Mutations in an antibody Fv against a DUF2314 domain-containing protein

The binder covered a face of the target where an aromatic and charged strand met nearby loops, with one end of a helix at the edge. The target was a DUF2314 domain-containing protein from an unclassified member of the Caudoviricetes, the tailed phages. The binder was an antibody Fv, with its heavy chain written HC and its light chain LC, each numbered sequentially from its first residue. The structures and the outcomes alike were computed: every effect on binding described here came from a structure prediction model, and none from a laboratory test.

Target sequence: MLRQKISFINGEEMNRLHPATFEIPSENFRRNVPDGAYVKVGLKKEGEMSERFWAKVTKSRVVDGNIRYEAEVSNDLVFYNYKFGDKIGFGPENVLGYTEN

Starting binder sequence: VH: EVQLVQSGAEVKKPGSSVKVSCKASGYTKGVYEIHWVRQAPGQGLEWIGYITTGASYTKYAQKFQGRVTLTSDKSTSTAYMELSSLRSEDTAVYYCAREISSNGILFVWGQGTTVTVSS VL: DIQMTQSPSSLSASVGDRVTITCRASEHVDNYLSWYQQKPGKVPKLLIYNANADPEGVPSRFSGSGSGTDFTLTISSLQPEDVATYYCQHGFYEPPTFGQGTRLEIK

Computed backbone of the complex, before any changes:
């Protein structure tokens, strides 16, 4: 299948494959990101460059036992069509870095 | 247009600390990374660490862990690098640089700050 | 840490020559490889990113190629203003590291 979709980088998978060079926050931090905090996430598309960026978490919820975050993009992206303020959603597995404002 | 302007040259004694500033202009919105890279005389480029300004997220090279502290002040758009327990091998030009898209691509560089450590 | 090894460490070439500089990563870095130019007495300047992409304003004689662990910077026809030290760098995987540099001079 050559159909290519934009998806979020799975940081848990990347850390498993590159434990010394792709560090991610602990599972406890990634599952407990508070509203107003910034997280680093990344977009990827098969055969193209990934782009990491920061987003501000606006809320979280549990859907079928899984934590989901809603966030606002905090940069204009260069390689993907997202801009400051765009809304996105992702899970703890997608959190590549985080900090409180 | 993003520009980075650094503080002036420093002469320090061994064992002391230095704090170099990096003021961004033309860029005050959102969250961005400022990297620090040094270059000893006649030597290559050595990565020190980065700070995500506006969010206080830091990463340090292992070599500098425990001696370097990166901070930022969002109200002045200024990032700071403090290096402690200075020794002669810390003599270098220290650059700040702005990363594009959080991918480690350093597209804008400050003019550099010469730090000389001598007795 | 991923080590970046450049070859050669220095070279001299004549105006008009085709110049190639190589960079080898100790681990696979996909195509997340940048090249920087540092002219004497100047700050580094981004020359190539994503192994083969160049920012606006970079002369067309500069090109990059490679992926994985082996990368090449090519200057198709060397000009006097190209006297500089060239650095490769990876930055997607952490920590970011630079090659040791390649000093290019005119004969």
């Amino acid at each position: 299948m050559l159909r290519q979709k934009i998806s979020f980088i799975n940081g848990e998978e990347m850390n498993r494959l590159h434990p010394a060079t792709f560090e991610i926050p602990s599972e406890n931090f990634r599952r407990n990101v508070p509203d107003g905090a910034y997280v680093k996430v990344g977009l990827k598309k098969e055969g193209e460059m990934s782009e990491r960026f920061w987003a501000k978490v606006t809320k979280s919820r549990v859907v079928d036992g899984n934590i989901r975050y809603e966030a606002e993009v905090s940069n204009d992206l260069v390689f993907y069509n997202y801009k400051f303020g765009d809304k996105i959603g992702f899970g703890p597995e997608n959190v590549l870095g985080y900090t409180e404002n | 247009e993003v520009q980075l302007v650094q503080s002036g040259a420093e002469v320090k004694k061994p064992g002391s600390s230095v704090k170099v500033s990096c003021k961004a202009s033309g860029y005050t919105k959102g969250v961005y990374e400022i990297h620090w890279v040094r270059q000893a005389p006649g030597q290559g480029l050595e990565w020190i660490g980065y700070i995500t300004t506006g969010a206080s997220y830091t990463k340090y090279a292992q070599k500098f862990q425990g001696r370097v502290t990166l901070t930022s002040d969002k109200s002045t758009s200024t990032a700071y690098m403090e290096l402690s327990s200075l020794r002669s091998e810390d003599t270098a030009v220290y650059y700040c640089a702005r990363e594009i898209s959080s991918n480690g691509i350093l597209f804008v560089w400050g003019q550099g700050t010469t730090v000389t450590v001598s007795s | 840490d991923i080590q970046m090894t450049q070859s050669p460490s220095s070279l001299s070439a004549s105006v008009g020559d085709r110049v190639t500089i190589t960079c080898r990563a100790s681990e696979h870095v996909d195509n997340y490889l940048s090249w920087y130019q540092q002219k004497p007495g100047k700050v580094p300047k981004l020359l190539i990113y994503n192994a083969n992409a160049d920012p606006e304003g970079v002369p067309s004689r500069f090109s990059g190629s490679g992926s994985g662990t082996d990368f090449t910077l090519t200057i198709s026809s060397l000009q006097p203003e190209d006297v500089a030290t060239y650095y490769c760098q990876h930055g997607f995987y952490e920590p970011p590291t630079f090659g040791q540099g390649t000093r290019l001079e005119i004969k």

In the starting model, HC covered target residues Tyr38, Lys40 and Trp54, the Thr99 strand, and the loop around Ser74. HC CDR-H3 ran along Glu51 and Arg52. LC took the other side, where its CDR-L3 residues Phe92 and Tyr93 met target Phe22, Thr21, His18 and Met14. This starting design was the first baseline.

The first trial carried three mutations, HC Ser102Ala in CDR-H3 with LC Gly91Asn and LC Tyr93His in CDR-L3. With them, the binder was predicted to end up binding worse, and the baseline stayed. HC Ala102 kept a backbone hydrogen bond to target Arg52 and gained contact with Lys40, Phe53 and Trp54. LC Asn91 added a backbone hydrogen bond to Arg52. LC His93, however, no longer touched Met14, His18 or Phe22, which Tyr93 had covered. That lost aromatic contact may have mattered, but the trial could not separate the three.

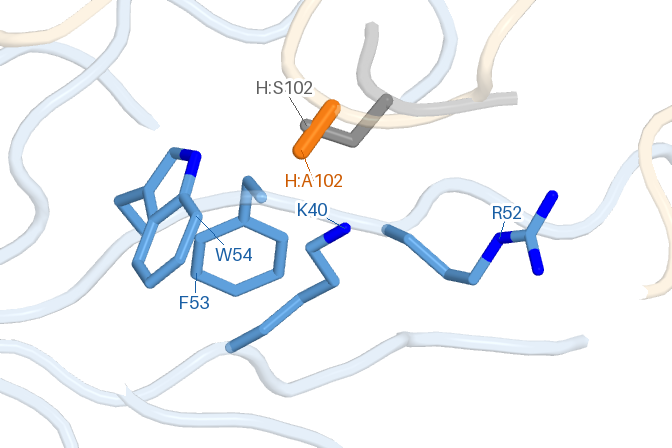
Close-up of HC Ser102Ala, old side chain gray and new one orange, with target residues Lys40, Arg52, Phe53 and Trp54 in blue. Each close-up shows one of several predicted models, with close polar atoms joined by dashes; a bond that most other predictions lack is treated as absent in the text.

The second trial combined HC Val31Ile in CDR-H1 with HC Glu99Asp and HC Ser102Gly in CDR-H3. Once these were introduced, the predicted interaction with the target strengthened, and this design became the baseline. HC Ile31 stayed against target Tyr38, Trp54 and Ser74, as Val31 had. HC Asp99, like Glu99, had no steady contact. HC Gly102 held Arg52 through backbone hydrogen bonds alone, while the hydrogen bond from HC Glu33 to Trp54 was lost. The contacts did not show which mutation brought the gain.

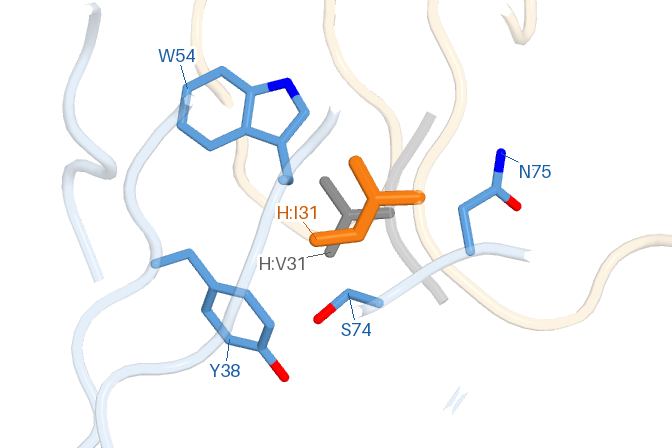
Close-up of HC Val31Ile, with target residues Tyr38, Trp54, Ser74 and Asn75.

The third trial tested LC Tyr93His alone. Introducing it was predicted to lower the binder's affinity for the target by a wide margin, so the baseline stayed. LC Tyr93 had rested on target Met14, His18, Thr21 and Phe22 and had hydrogen-bonded to His18. LC His93 instead bonded to the backbone of Thr21 and Glu23 and gave up Met14 and His18. A likely reason is that the smaller, more polar ring covered less of this largely nonpolar patch.

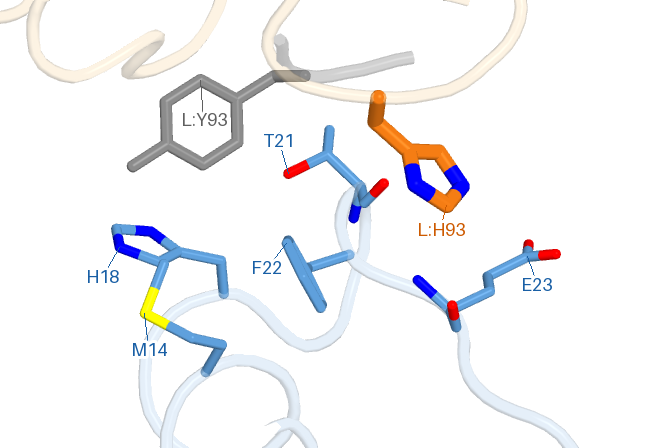
Close-up of LC Tyr93His, with target residues Met14, His18, Thr21, Phe22 and Glu23.

The fourth trial joined HC Gly102Tyr and HC Asn103Ser in CDR-H3 with LC Phe92Leu in CDR-L3. In their presence, predicted binding appeared greatly diminished, and the baseline was kept. Before, HC Gly102 had met Arg52 through its backbone, HC Asn103 had bonded to the backbone of Ser50, and LC Phe92 had lain against Ile9, Phe22 and Arg52. Afterward the model could not place any of the three new residues reliably, so their contacts could not be compared. The bulk of Tyr102 was one possible cause among three.

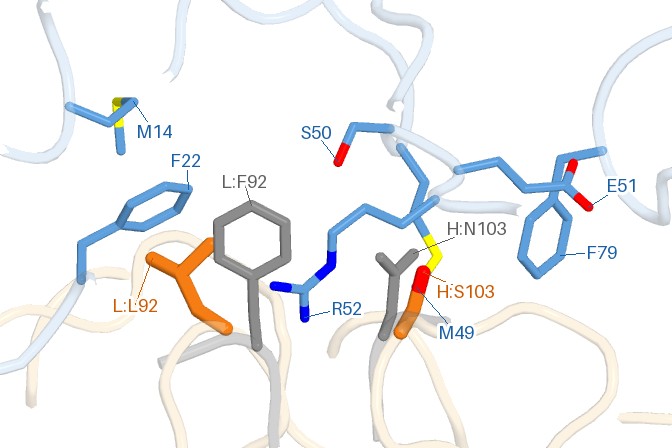
Close-up of LC Phe92Leu and HC Asn103Ser, with target residues Met14, Phe22, Met49, Ser50, Glu51, Arg52 and Phe79.

The fifth trial paired HC Ala55Ile in CDR-H2 with HC Gly102Ala in CDR-H3. With both in place, the binder was predicted to end up binding better, and it became the baseline. HC Ala55 had offered only a backbone hydrogen bond to target Thr99; Ile55 gave up that bond but lay against Tyr38, Trp54 and Thr99. HC Ala102 kept the backbone hydrogen bonds to Arg52 and added contact with Lys40 and Arg52. More nonpolar surface beside Tyr38 and Trp54 probably helped, though the two mutations were not separated.

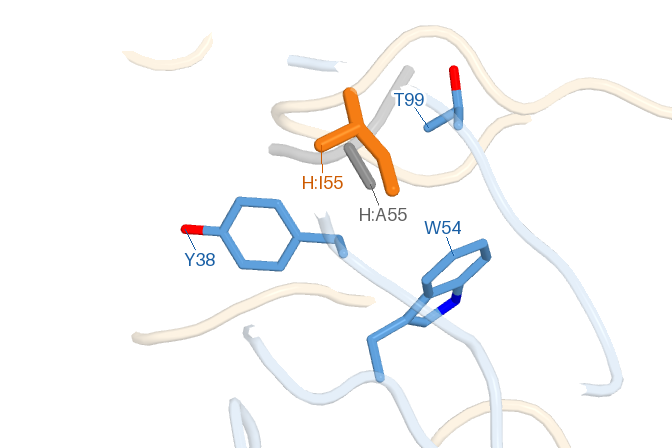
Close-up of HC Ala55Ile, with target residues Tyr38, Trp54 and Thr99.

The sixth trial brought together HC Tyr27His in CDR-H1, HC Ile55Met in CDR-H2 and LC Tyr93Phe in CDR-L3. Once they were introduced, the predicted interaction with the target weakened, and the baseline stayed. HC Tyr27 had both touched and hydrogen-bonded to target Asp76, whereas His27 had no steady contact. HC Met55 and LC Phe93 largely kept the contacts of the residues they replaced. The loss of Asp76 was the clearest local change, but the hydrogen bonds from HC Glu33 to Trp54 and HC Ser101 to Glu51 also disappeared, so the cause remained open.

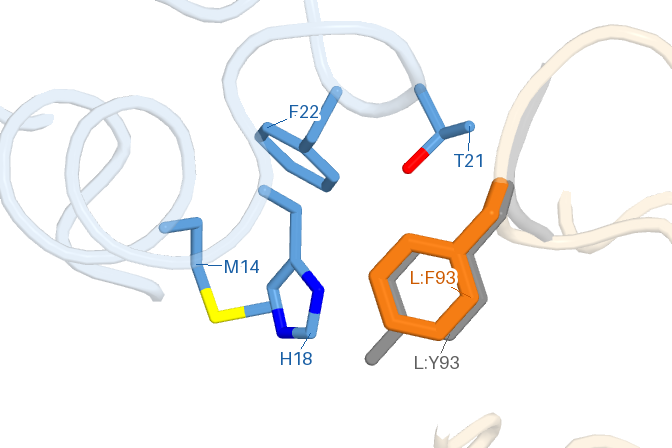
Close-up of LC Tyr93Phe, with target residues Met14, His18, Thr21 and Phe22.

The seventh trial held HC Tyr57Trp in CDR-H2 and LC Tyr93Ser in CDR-L3. Together they were predicted to keep the binder's affinity for the target about the same, and the baseline was unchanged. HC Trp57 stayed on target Trp54 and exchanged Gly97 for Thr99. LC Ser93 lost the contacts with Met14, His18 and Phe22 and hydrogen-bonded to the backbone of Thr21. The contacts did not explain why so small a residue was tolerated here; a benefit from Trp57 could have hidden a cost.

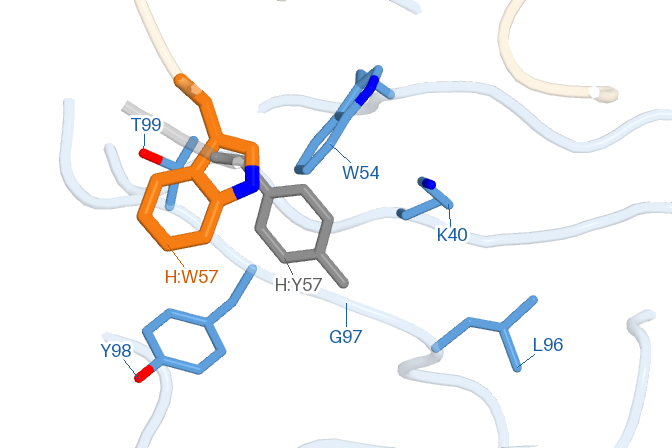
Close-up of HC Tyr57Trp, with target residues Lys40, Trp54, Leu96, Gly97, Tyr98 and Thr99.

The eighth trial changed one CDR-H1 residue, HC Glu33Trp. In its presence, predicted binding to the target appeared diminished, and the baseline stayed. HC Glu33 had formed a salt bridge with target Lys40 and a hydrogen bond to Trp54. HC Trp33 lay against Phe53 and Trp54 instead, an aromatic contact without the negative charge. The likely reason is that this packing did not repay the lost partner for Lys40.

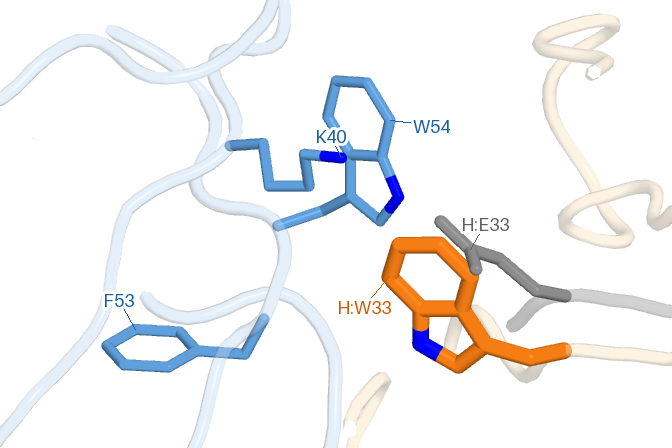
Close-up of HC Glu33Trp, with target residues Lys40, Phe53 and Trp54.

The ninth trial made LC Asn31Lys in CDR-L1. With this mutation, the binder was predicted to end up binding about as well as before, so the baseline stayed. Neither LC Asn31 nor Lys31 had a steady contact with the target, which fits the flat result.

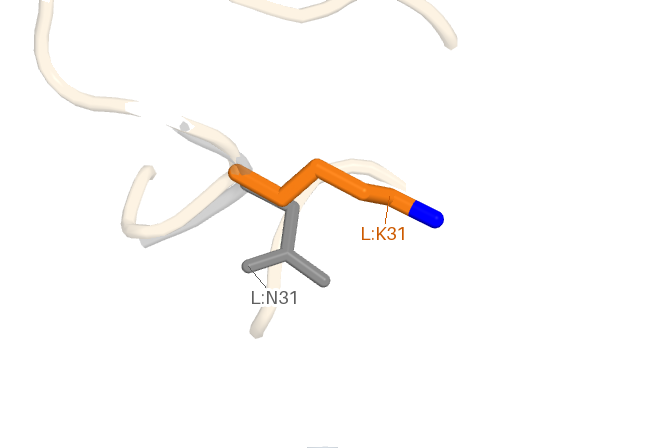
Close-up of LC Asn31Lys, with no target residue close enough to be drawn.

The tenth trial combined HC Lys29Pro in CDR-H1, HC Thr52Ala in CDR-H2 and LC Tyr93His in CDR-L3. Once they were introduced, the predicted interaction persisted essentially unaltered, and the baseline did too. HC Pro29 lost most of Lys29's contact with target Phe84. HC Ala52 remained against Trp54, as Thr52 had been. LC His93 left Met14 and His18, kept Phe22, and bonded to the backbone of Glu23. Since LC Tyr93His alone had looked very costly in an earlier baseline, another mutation may have offset it here.

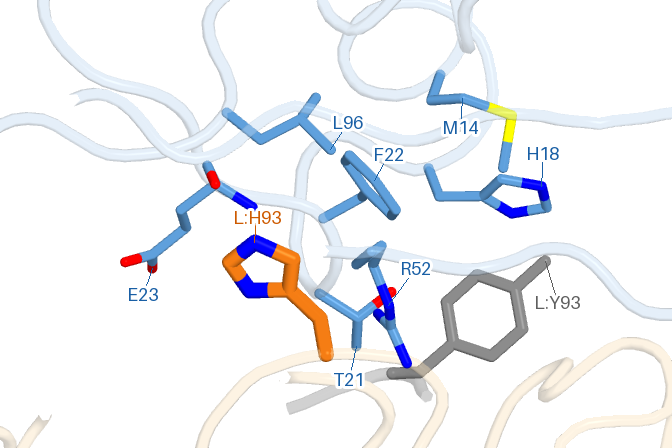
Close-up of LC Tyr93His, with target residues Met14, His18, Thr21, Phe22, Glu23, Arg52 and Leu96.

The eleventh trial joined HC Tyr57Phe in CDR-H2, HC Ala102Thr in CDR-H3 and LC Glu27Leu in CDR-L1. The three were predicted to keep the binder's affinity for the target about level, and the baseline stayed. HC Phe57 still covered target Trp54, so the aromatic ring was retained without the hydroxyl. HC Thr102 kept Lys40 and its backbone bond to Arg52, and its side chain also bonded to the Arg52 backbone. LC Leu27 settled on Thr21, which Glu27 had hardly reached.

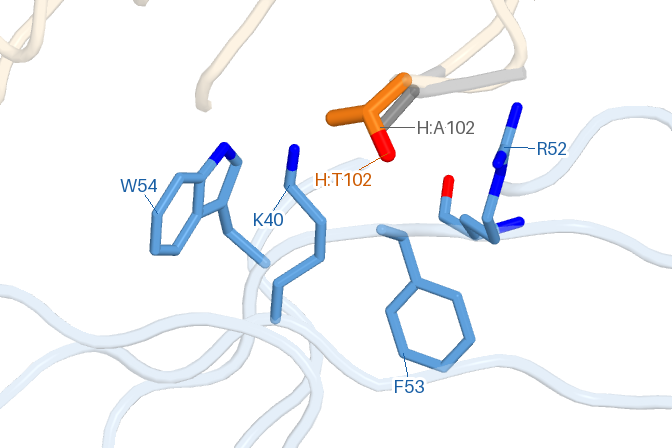
Close-up of HC Ala102Thr, with target residues Lys40, Arg52, Phe53 and Trp54.

The twelfth trial made two LC mutations, Glu27Asn in CDR-L1 and Glu94Thr in CDR-L3. In their presence, predicted binding appeared more or less unaffected, and the baseline was kept. LC Asn27 now touched target Thr21. LC Thr94 lost the backbone hydrogen bonding that Glu94 had shared with Thr21. One change may have balanced the other, but the pair could not show it.

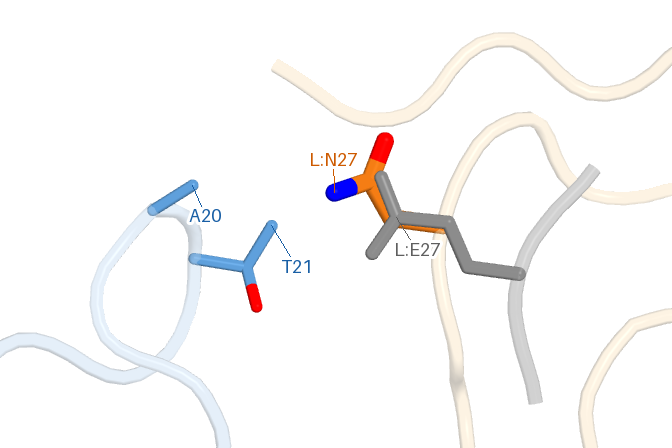
Close-up of LC Glu27Asn, with target residues Ala20 and Thr21.

The thirteenth trial tested HC Asn103His in CDR-H3. With it, the binder was predicted to end up binding worse, and the baseline stayed. The side chain of HC Asn103 had hydrogen-bonded to the backbone of target Ser50 and Arg52; His103 kept only the Ser50 bond while touching Ser50 and Glu51. Neighboring HC Ala102 also lost its contact with Lys40 and some backbone bonding to Arg52. The larger ring probably suited this polar stretch of backbone less well.

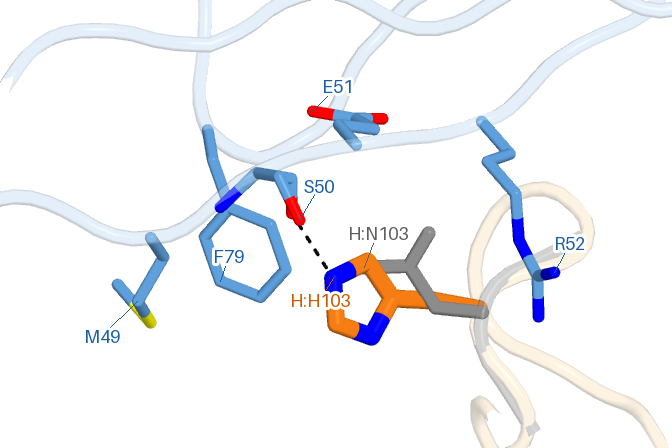
Close-up of HC Asn103His, with target residues Met49, Ser50, Glu51, Arg52 and Phe79.

The fourteenth trial isolated HC Thr52Ala in CDR-H2. Once it was introduced, the predicted interaction with the target strengthened, and the design became the baseline. Both HC Thr52 and Ala52 rested on target Trp54, so the direct contact did not explain the gain. Nearby, HC Ser56 gained backbone hydrogen bonds to Thr99 and Asn101, which may have contributed.

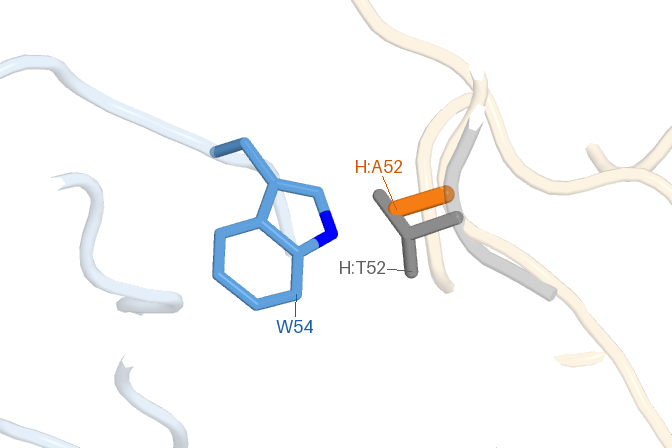
Close-up of HC Thr52Ala, with target residue Trp54.

The fifteenth trial paired HC Ala102Glu in CDR-H3 with LC Tyr32Gln in CDR-L1. Introducing both was predicted to lower the binder's affinity for the target severely, and the baseline stayed. HC Glu102 lost Ala102's contact with Lys40 and part of its backbone bonding to Arg52, while spreading over Arg52, Phe53 and Trp54. LC Gln32 kept the hydrogen bond to Ser50. Bulk at HC 102 was a plausible cause, but LC Tyr32Gln was not tested alone.

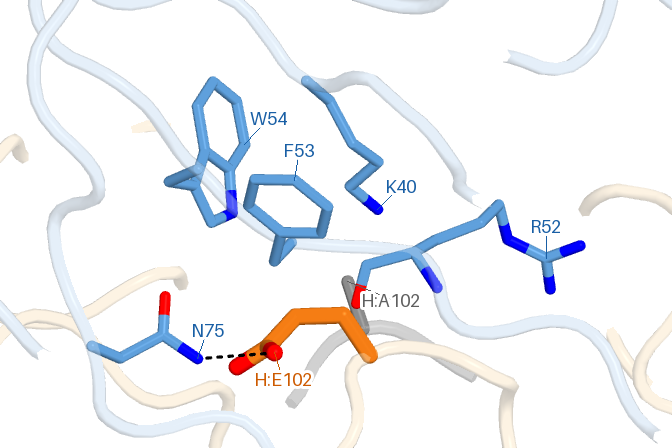
Close-up of HC Ala102Glu, with target residues Lys40, Arg52, Phe53, Trp54 and Asn75.

The sixteenth trial returned CDR-H1 to its original residue with HC Ile31Val. In its presence, predicted binding appeared unaffected, and the baseline stayed. Both side chains met target Tyr38, Trp54 and Ser74, and both kept the backbone bonding to Ser74. Two nonpolar, branched side chains of similar size seemed interchangeable here.

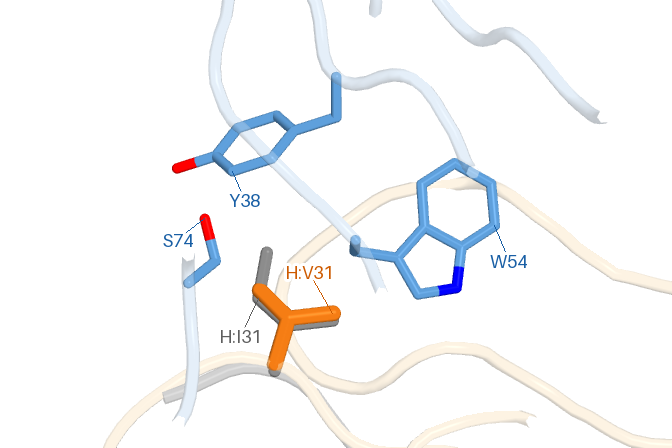
Close-up of HC Ile31Val, with target residues Tyr38, Trp54 and Ser74.

The best design overall was therefore the baseline set by HC Thr52Ala. It differed from the start by HC Val31Ile, Thr52Ala, Ala55Ile, Glu99Asp and Ser102Ala, and its predicted binding was far better than the start's.

Final binder sequence: VH: EVQLVQSGAEVKKPGSSVKVSCKASGYTKGIYEIHWVRQAPGQGLEWIGYIATGISYTKYAQKFQGRVTLTSDKSTSTAYMELSSLRSEDTAVYYCARDISANGILFVWGQGTTVTVSS VL: DIQMTQSPSSLSASVGDRVTITCRASEHVDNYLSWYQQKPGKVPKLLIYNANADPEGVPSRFSGSGSGTDFTLTISSLQPEDVATYYCQHGFYEPPTFGQGTRLEIK

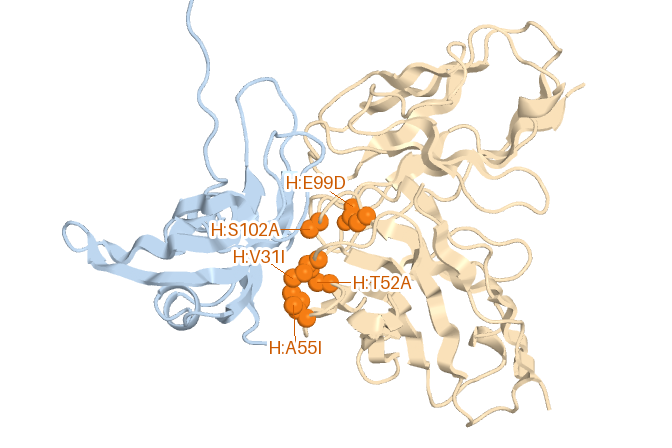
The whole final complex, target pale blue and binder pale orange, with the side chains that differ from the start as orange spheres.

Taken together, the predictions favored a binder that covers target Tyr38 and Trp54 with nonpolar side chains. At HC 31, Ile and Val served equally well. At HC 55, Ile accompanied a gain, and at HC 52, Ala improved on Thr. HC 57 favored an aromatic residue, with Tyr, Trp and Phe all compatible with good predicted binding, though the replacements were tested only in company.

Beside this patch, target Lys40 favored an acidic partner: HC Glu33 was better kept than exchanged for Trp. Along Glu51 and Arg52, the predictions favored a small residue at HC 102, where Ala worked well and Thr was tolerated; the large losses with Tyr and Glu came in combinations, so avoiding bulk there is a cautious lesson. HC Asn103 was preferable to His for bonding to the target backbone.

On the LC side, Tyr93 remained the safest choice against Met14, His18 and Phe22. His was very costly alone, yet His and Ser both appeared in combinations that held level, so the demand is not absolute. LC Phe92 covered Ile9, Phe22 and Arg52 and is worth keeping, though its replacement was never isolated. LC 31, out of reach of the target, offered little to gain from the one change tried.